Engineer: A tyrosine on one of the target's loops stands out at this site, with binder side chains gathered around it. The target is a YdhG-like domain-containing protein from Bacillaceae, and the design is a 70-residue minibinder.

Target sequence: MHSDVQLYFQKTKGIHLEDMQMLRHKILTALPEAKEGFEYGFPVYYMDGEPLVGYASRQKGLMFYVMDPSIVAAYHEELSTRITGKTCIIIKENSHTSKQTILRCIDKMLKDLKNKHVL

Starting binder: MARRRRRRRIKLTKEDREAIGAQVGEGFAKMLEGMTDEELLDWLEDAFGPEFADPDRIEELLREWKRQQQ

The predicted pose of the binder on its target:
Amino acid sequence: MHSDVQLYFQKTKGIHLEDMQMLRHKILTALPEAKEGFEYGFPVYYMDGEPLVGYASRQKGLMFYVMDPSIVAAYHEELSTRITGKTCIIIKENSHTSKQTILRCIDKMLKDLKNKHVL
Amino acid sequence: MARRRRRRRIKLTKEDREAIGAQVGEGFAKMLEGMTDEELLDWLEDAFGPEFADPDRIEELLREWKRQQQ
Repeated sequence: MHSDVQLYFQKTKGIHLEDMQMLRHKILTALPEAKEGFEYGFPVYYMDGEPLVGYASRQKGLMFYVMDPSIVAAYHEELSTRITGKTCIIIKENSHTSKQTILRCIDKMLKDLKNKHVL
Repeated sequence: MARRRRRRRIKLTKEDREAIGAQVGEGFAKMLEGMTDEELLDWLEDAFGPEFADPDRIEELLREWKRQQQ
């Protein structure tokens, strides 16, 4: 684990900590060649020197970032208001979108990113 | 409903966003372009320090970055 990421996890409130650990596991499992970094205040994951994804604990919720908006756009109908802007996914269920659905879409985004960058 | 919380720098111009984008690596620029103004302002505070919760300090930063674009 990158040392600044470890420090970030130590500072994060318990409610987001378990979800951040899960996101980190999902990222490294789906993108085994990715390099873990810490940039602009949050954990970031790189392939071939290019940042691909990251996550940050915010007041509104745990945010998942995808550096390529075209990857996120494919899930707009399924995620609806769980996507904010074009590149941010809030890991927080609402009355229409379960946390399970959000996490499943994130798994698919990671697979799409792997396919785009490995092939 | 147009209920707006008063925010000193809630609207970022295209020029502001271009200046911010020029300060980050190319790989981050699309992420920042995809953020709302609120998300981007929160990110600036997190990335550059708590003093940038102050709109006047954000304005100074953006002016300096715009000068660097010349």

How do they meet?

Analyst: Every structure and binding outcome here is computed, not measured. That tyrosine is target Tyr40, contacted by binder Val24, Phe28, Trp43 and Ala47. Binder Met31 and Met35 lie against target Tyr65, while acidic residues on the binder's fourth helix reach target Arg58, Lys60 and Thr84. This design is our first reference.

Engineer: Binder Met31, in helix 3, rests against target Phe42, Tyr65 and Met67 and has a backbone hydrogen bond with Thr87. How does M31Y alter recognition of the target?

Analyst: Predicted recognition worsens sharply. The variant cannot be placed reliably, so its contacts are unknown. A flexible methionine probably fits among those side chains in a way that a rigid, wider ring cannot.

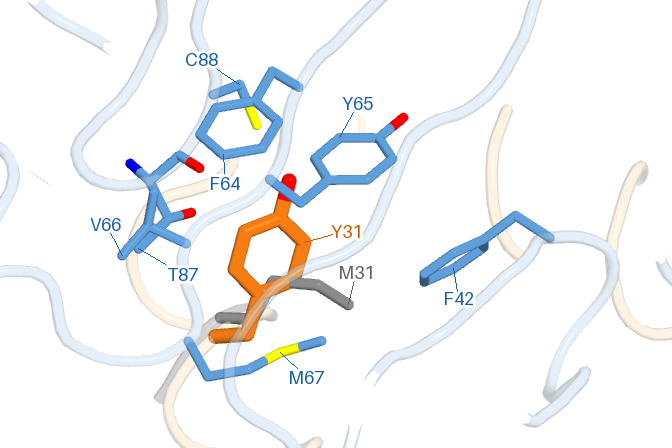
M31Y laid onto the reference pose, with the old side chain gray, the new one orange, and target residues including Phe42, Tyr65, Met67 and Thr87 blue. In every panel, a dashed line is a polar contact in that particular model; the text counts only contacts that most of the models share.

Engineer: Binder Glu38, in helix 4, forms a salt bridge with target Lys60. True or false: E38G and the reference bind about equally?

Analyst: True, as modelled. Glycine makes no lasting target contact, which suggests that this salt bridge contributes little. Glu38 stays.

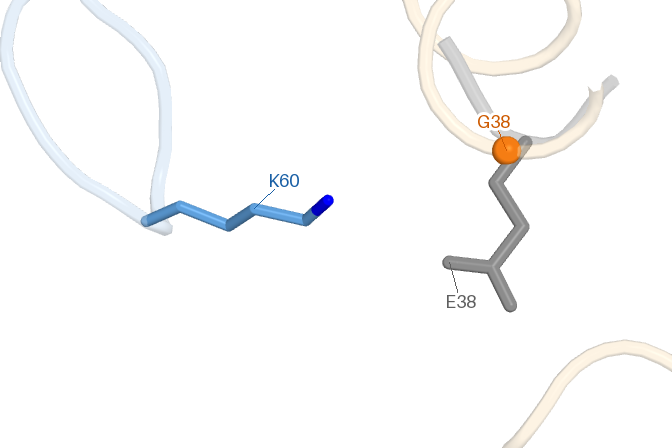
E38G beside target Lys60.

Engineer: Binder Phe28, in helix 3, touches target Glu39, Tyr40, Val44, Tyr46, Pro51 and Met67. Tell me plainly whether F28V helps or harms binding.

Analyst: It harms predicted binding, and no dependable bound arrangement emerges. Valine is hydrophobic, but likely too short to span the patch that the ring covers.

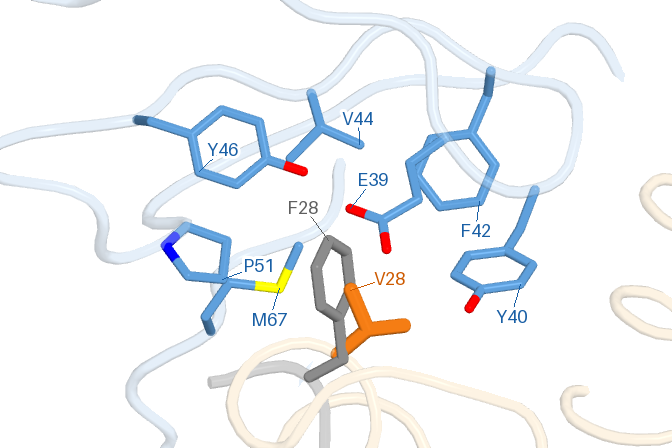
F28V among target Glu39, Tyr40, Val44, Tyr46, Pro51 and Met67.

Engineer: Binder Trp43, in helix 4, leans on target Tyr40. Predict the effect of W43F on complex formation.

Analyst: Complex formation is predicted to be favoured. Phe43 keeps target Tyr40 and adds Phe42, although binder Phe28 loses target Tyr46. The smaller ring may settle more easily against the two aromatics. This variant becomes the reference.

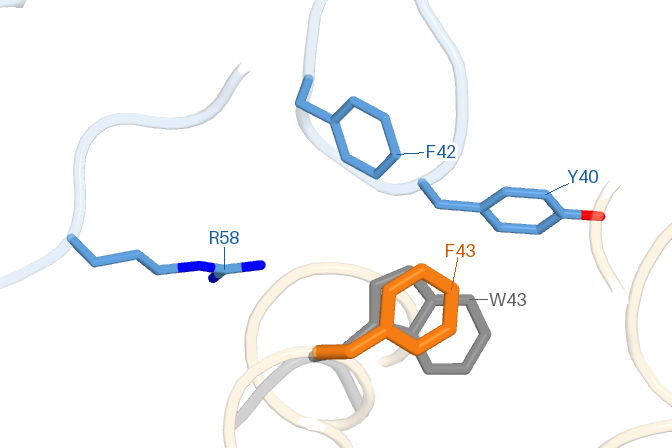
W43F with target Tyr40, Phe42 and Arg58.

Engineer: The binder's own Glu39, in helix 4, hydrogen-bonds to target Thr84 and lies against it and Cys88. What does E39Y do to recognition?

Analyst: Recognition is predicted to worsen. The tyrosine touches target Lys60, Met63 and Thr84, but the hydrogen bond and Cys88 contact disappear. Binder Met35 also leaves Cys88, and binder Gly25 loses a backbone hydrogen bond it has with target Tyr40 in the reference. Binder Glu38 regains its salt bridge to Lys60, but the bulky ring seems to unsettle the wider fit.

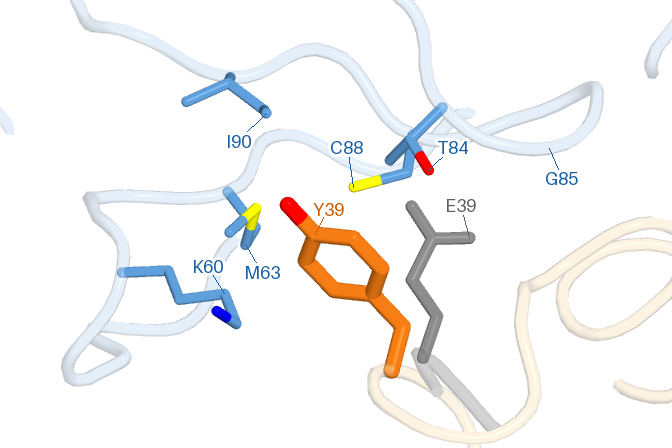
E39Y with target Lys60, Met63, Thr84 and Cys88.

Engineer: Binder Ala47, in helix 4, sits against target Tyr40. Claim: A47L binds about as well as the reference. True or false?

Analyst: False; the variant is predicted to bind far worse. Leucine still touches Tyr40, so the contacts alone do not explain the drop. There may be room for only a small side chain when the helix is properly seated.

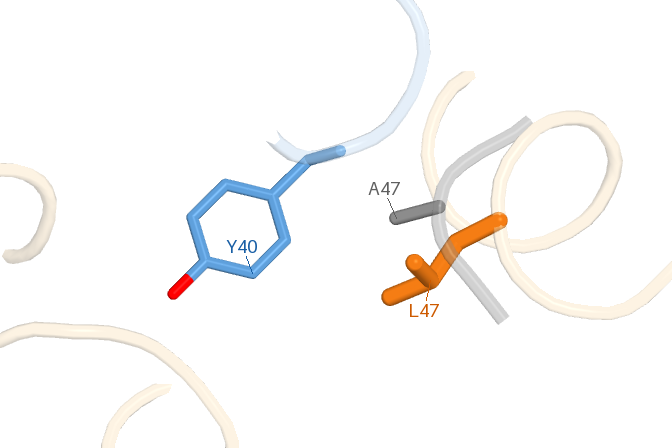
A47L next to target Tyr40.

Engineer: Binder Phe28 now contacts target Glu39, Tyr40, Val44, Pro51 and Met67. Plainly, does F28S help or harm?

Analyst: It severely harms computed binding, leaving the binder's position uncertain. A small, polar serine presumably cannot replace the ring's broad nonpolar surface.

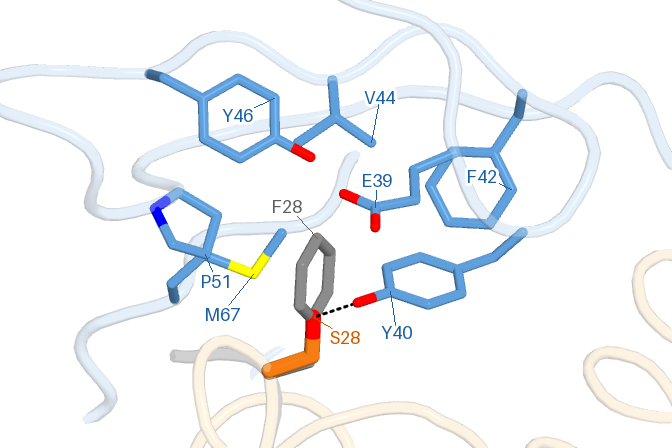
F28S with target Glu39, Tyr40, Val44, Pro51 and Met67.

Engineer: Binder Met35, in the loop between helices 3 and 4, rests on target Tyr65 and Cys88. What do you predict for complex formation with M35Q?

Analyst: It is predicted to be essentially unaffected. Glutamine only grazes target Tyr65, Gly85 and Cys88. The backbone hydrogen bond with target Lys86 passes from binder Gly34 to Glu33, which also packs there. Target Tyr40 gains binder Phe48 but loses its bond to Gly25, and binder Glu39 leaves target Cys88. These gains and losses may cancel. Met35 stays.

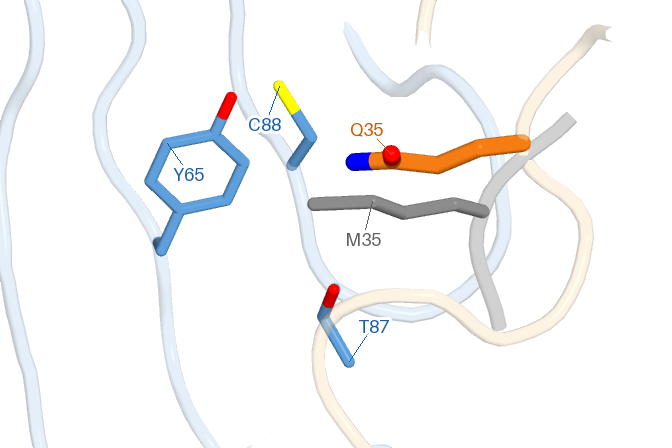
M35Q near target Tyr65, Thr87 and Cys88.

Engineer: Binder Gly25, in the loop before helix 3, has that backbone hydrogen bond to target Tyr40. How does G25S alter recognition?

Analyst: Predicted recognition improves. Serine retains the bond, and binder Phe48 comes into contact with Tyr40. Since serine gains no new partner itself, it may act by restricting a flexible loop. G25S joins W43F in the reference.

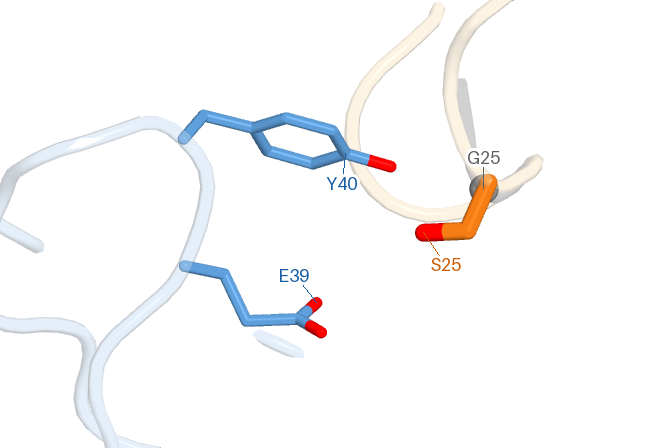
G25S beside target Glu39 and Tyr40.

Engineer: Binder Gly34 ends helix 3 and shares a backbone-to-backbone hydrogen bond with target Lys86. True or false: G34Y and the reference bind about equally?

Analyst: False; modelled binding is weaker. Tyrosine keeps the bond and presses against target Pro69, Lys86 and Thr87. However, binder Lys30 loses Pro69, binder Met31 loses its bond to Thr87, and binder Phe28 trades target Met67 for Phe42. The ring appears to make its contacts at the expense of more useful ones.

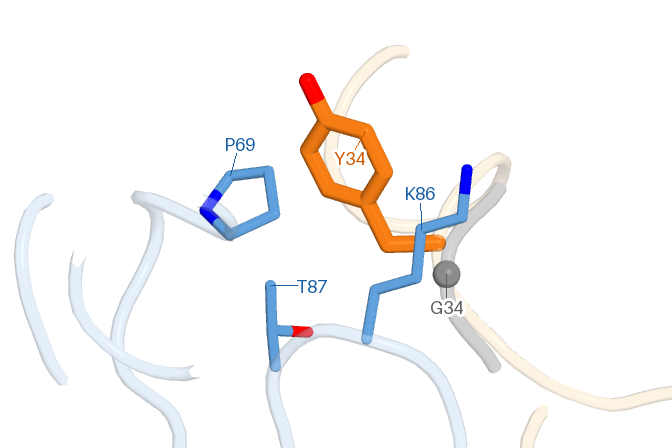
G34Y with target Pro69, Lys86 and Thr87.

Engineer: F28K puts lysine where the binder's ring meets target Glu39, Tyr40, Val44, Pro51 and Met67. Does that help or harm?

Analyst: It is predicted to harm binding greatly, and there is no trustworthy pose to inspect. Despite the target's nearby Glu39, this patch is mostly nonpolar, so losing the ring and burying a charge are both likely to be costly.

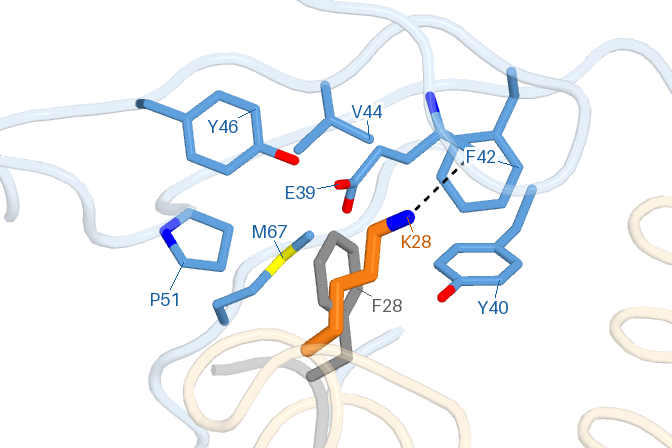
F28K among target Glu39, Tyr40, Val44, Pro51 and Met67.

Engineer: Take F28V with W43F and G25S now in place, and binder Phe28 still on that patch. Predict its effect on complex formation.

Analyst: Complex formation is predicted to be strongly disfavoured. Valine reaches target Tyr40 and Pro51 but misses Glu39, Val44 and Met67. Binder Asp46 also stops packing against target Arg58, and binder Phe48 leaves Tyr40. Hydrophobic character without the ring's reach seems insufficient.

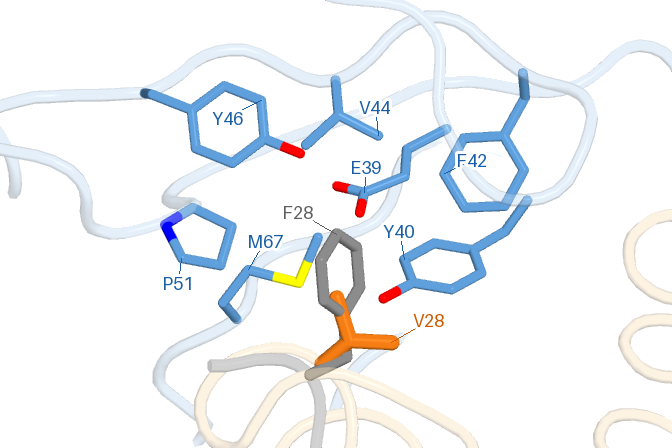
F28V with target Tyr40, Val44, Pro51 and Met67.

Engineer: Binder Glu39 still hydrogen-bonds to target Thr84 and touches it and Cys88. How does E39D change recognition?

Analyst: Recognition improves in the prediction. Aspartate no longer packs against Thr84, but keeps the hydrogen bond and the Cys88 contact, and adds a salt bridge with target Lys60. The shorter chain probably positions its carboxylate to serve both polar partners, which uncharged tyrosine cannot mimic. E39D is carried into the reference.

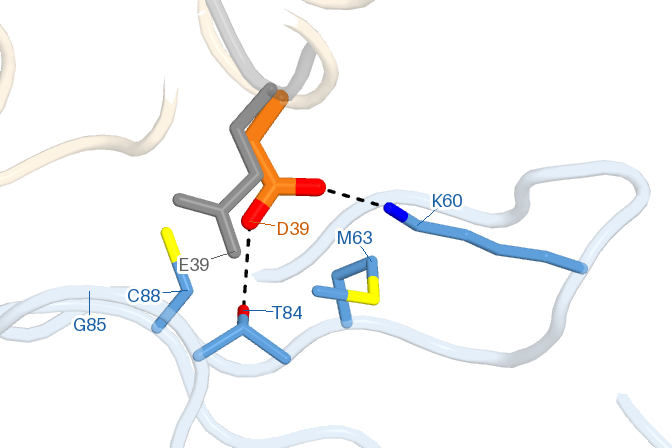
E39D with target Lys60, Thr84 and Cys88.

Engineer: F28A leaves a methyl group where binder Phe28 contacts target Glu39, Tyr40, Val44, Pro51 and Met67. Claim: variant and reference bind about equally. True or false?

Analyst: False; the variant is expected to bind worse. Alanine touches only Tyr40, which gains a hydrogen bond from binder Ser25 and loses binder Phe48. Leaving the patch uncovered is again the likely cost. The contacts do not explain why the drop is milder than in the latest valine variant, and the references differ.

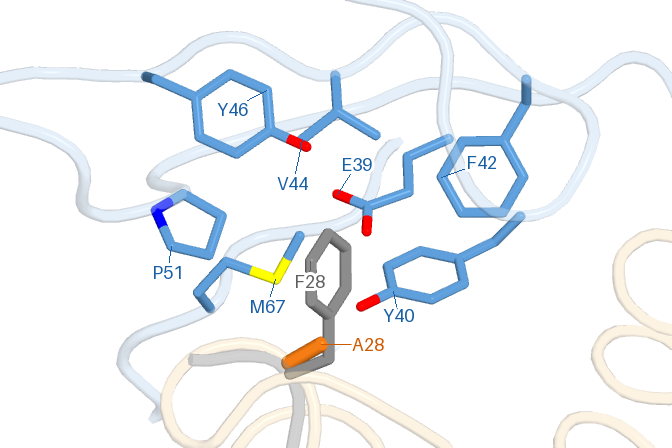
F28A amid target Glu39, Tyr40, Val44, Pro51 and Met67.

Engineer: Binder Glu26, in helix 3, has no persistent contact with the target. Tell me plainly whether E26P helps or harms.

Analyst: Neither, really, in the prediction. Proline makes no regular contact either, though binder Asp46 loses its packing against target Arg58. This position begins the helix, where proline is often tolerated, which may explain the result. Glu26 stays.

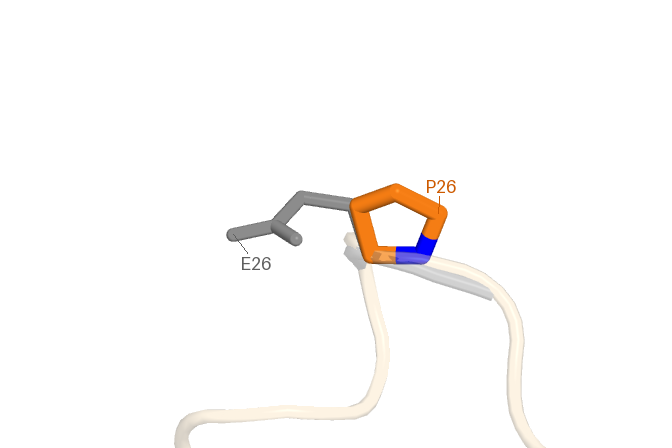
E26P, with no target residue near enough to draw.

Engineer: Binder Met35 lies against target Tyr65 and Cys88. What is the outcome of M35F for complex formation?

Analyst: It is predicted to be disfavoured. Phenylalanine keeps both partners, and binder Phe28 even adds target Phe42 and Tyr46, so the contacts offer no clear explanation. Given that glutamine is tolerated, this position may prefer a flexible, unbranched chain to a rigid ring.

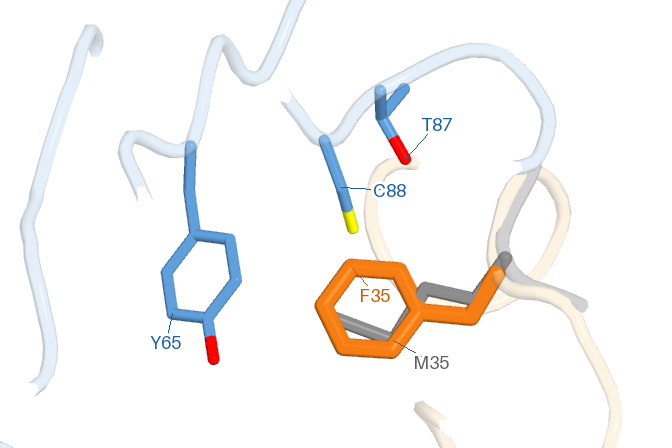
M35F near target Tyr65, Thr87 and Cys88.

Engineer: Binder Leu61, in helix 5, does not consistently touch the target. How does L61A alter recognition?

Analyst: Predicted recognition is about unchanged. Alanine has no stable target contact either, so the position probably matters little to the interface. Leu61 stays.

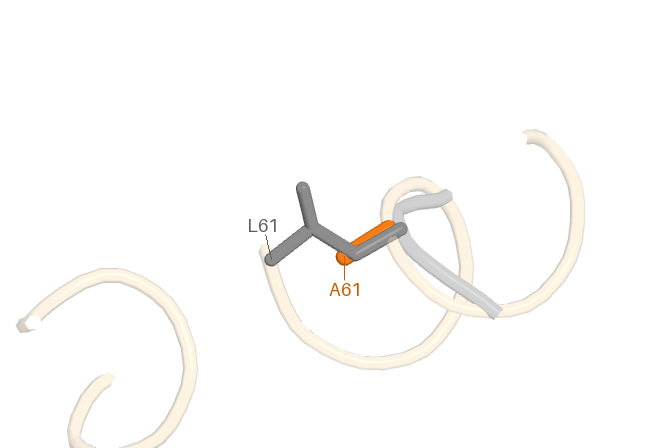
L61A, with no target residue close enough to show.

Engineer: Which design comes out best overall?

Analyst: The one combining G25S, E39D and W43F. Its predicted binding is far better than the starting design's, and its interface is modelled with confidence.

Final binder: MARRRRRRRIKLTKEDREAIGAQVSEGFAKMLEGMTDEDLLDFLEDAFGPEFADPDRIEELLREWKRQQQ

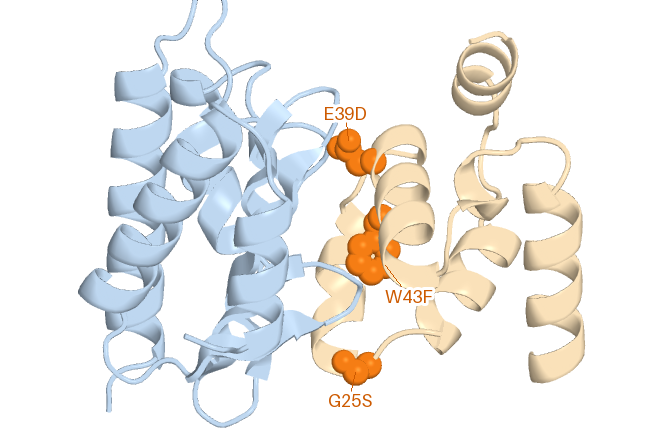
The whole final complex, with the target pale blue, the binder pale orange, and the side chains changed by G25S, E39D and W43F as orange spheres.

Engineer: What does this target want from a binder?

Analyst: The predictions favour a hydrophobic core supplied by binder helix 3: Phe28 spanning target Tyr40, Val44, Pro51 and Met67, and Met31 against target Tyr65 and Met67. Around target Tyr40, they favour binder Ser25 with its backbone hydrogen bond, phenylalanine over tryptophan at 43, and a small alanine at 47, with Val24 and Phe48 completing the packing.

On the polar side, they favour a short acid at binder position 39, reaching target Lys60 and Thr84. Binder Asp42 and Asp46 engage target Arg58, though no variant tests them directly.

They disfavour small or charged replacements for binder Phe28, leucine at 47, tyrosine at 31, 34 or 39, and phenylalanine at 35. Added bulk can create contacts while predicted binding falls, so the favoured side chains are those sized to the space available.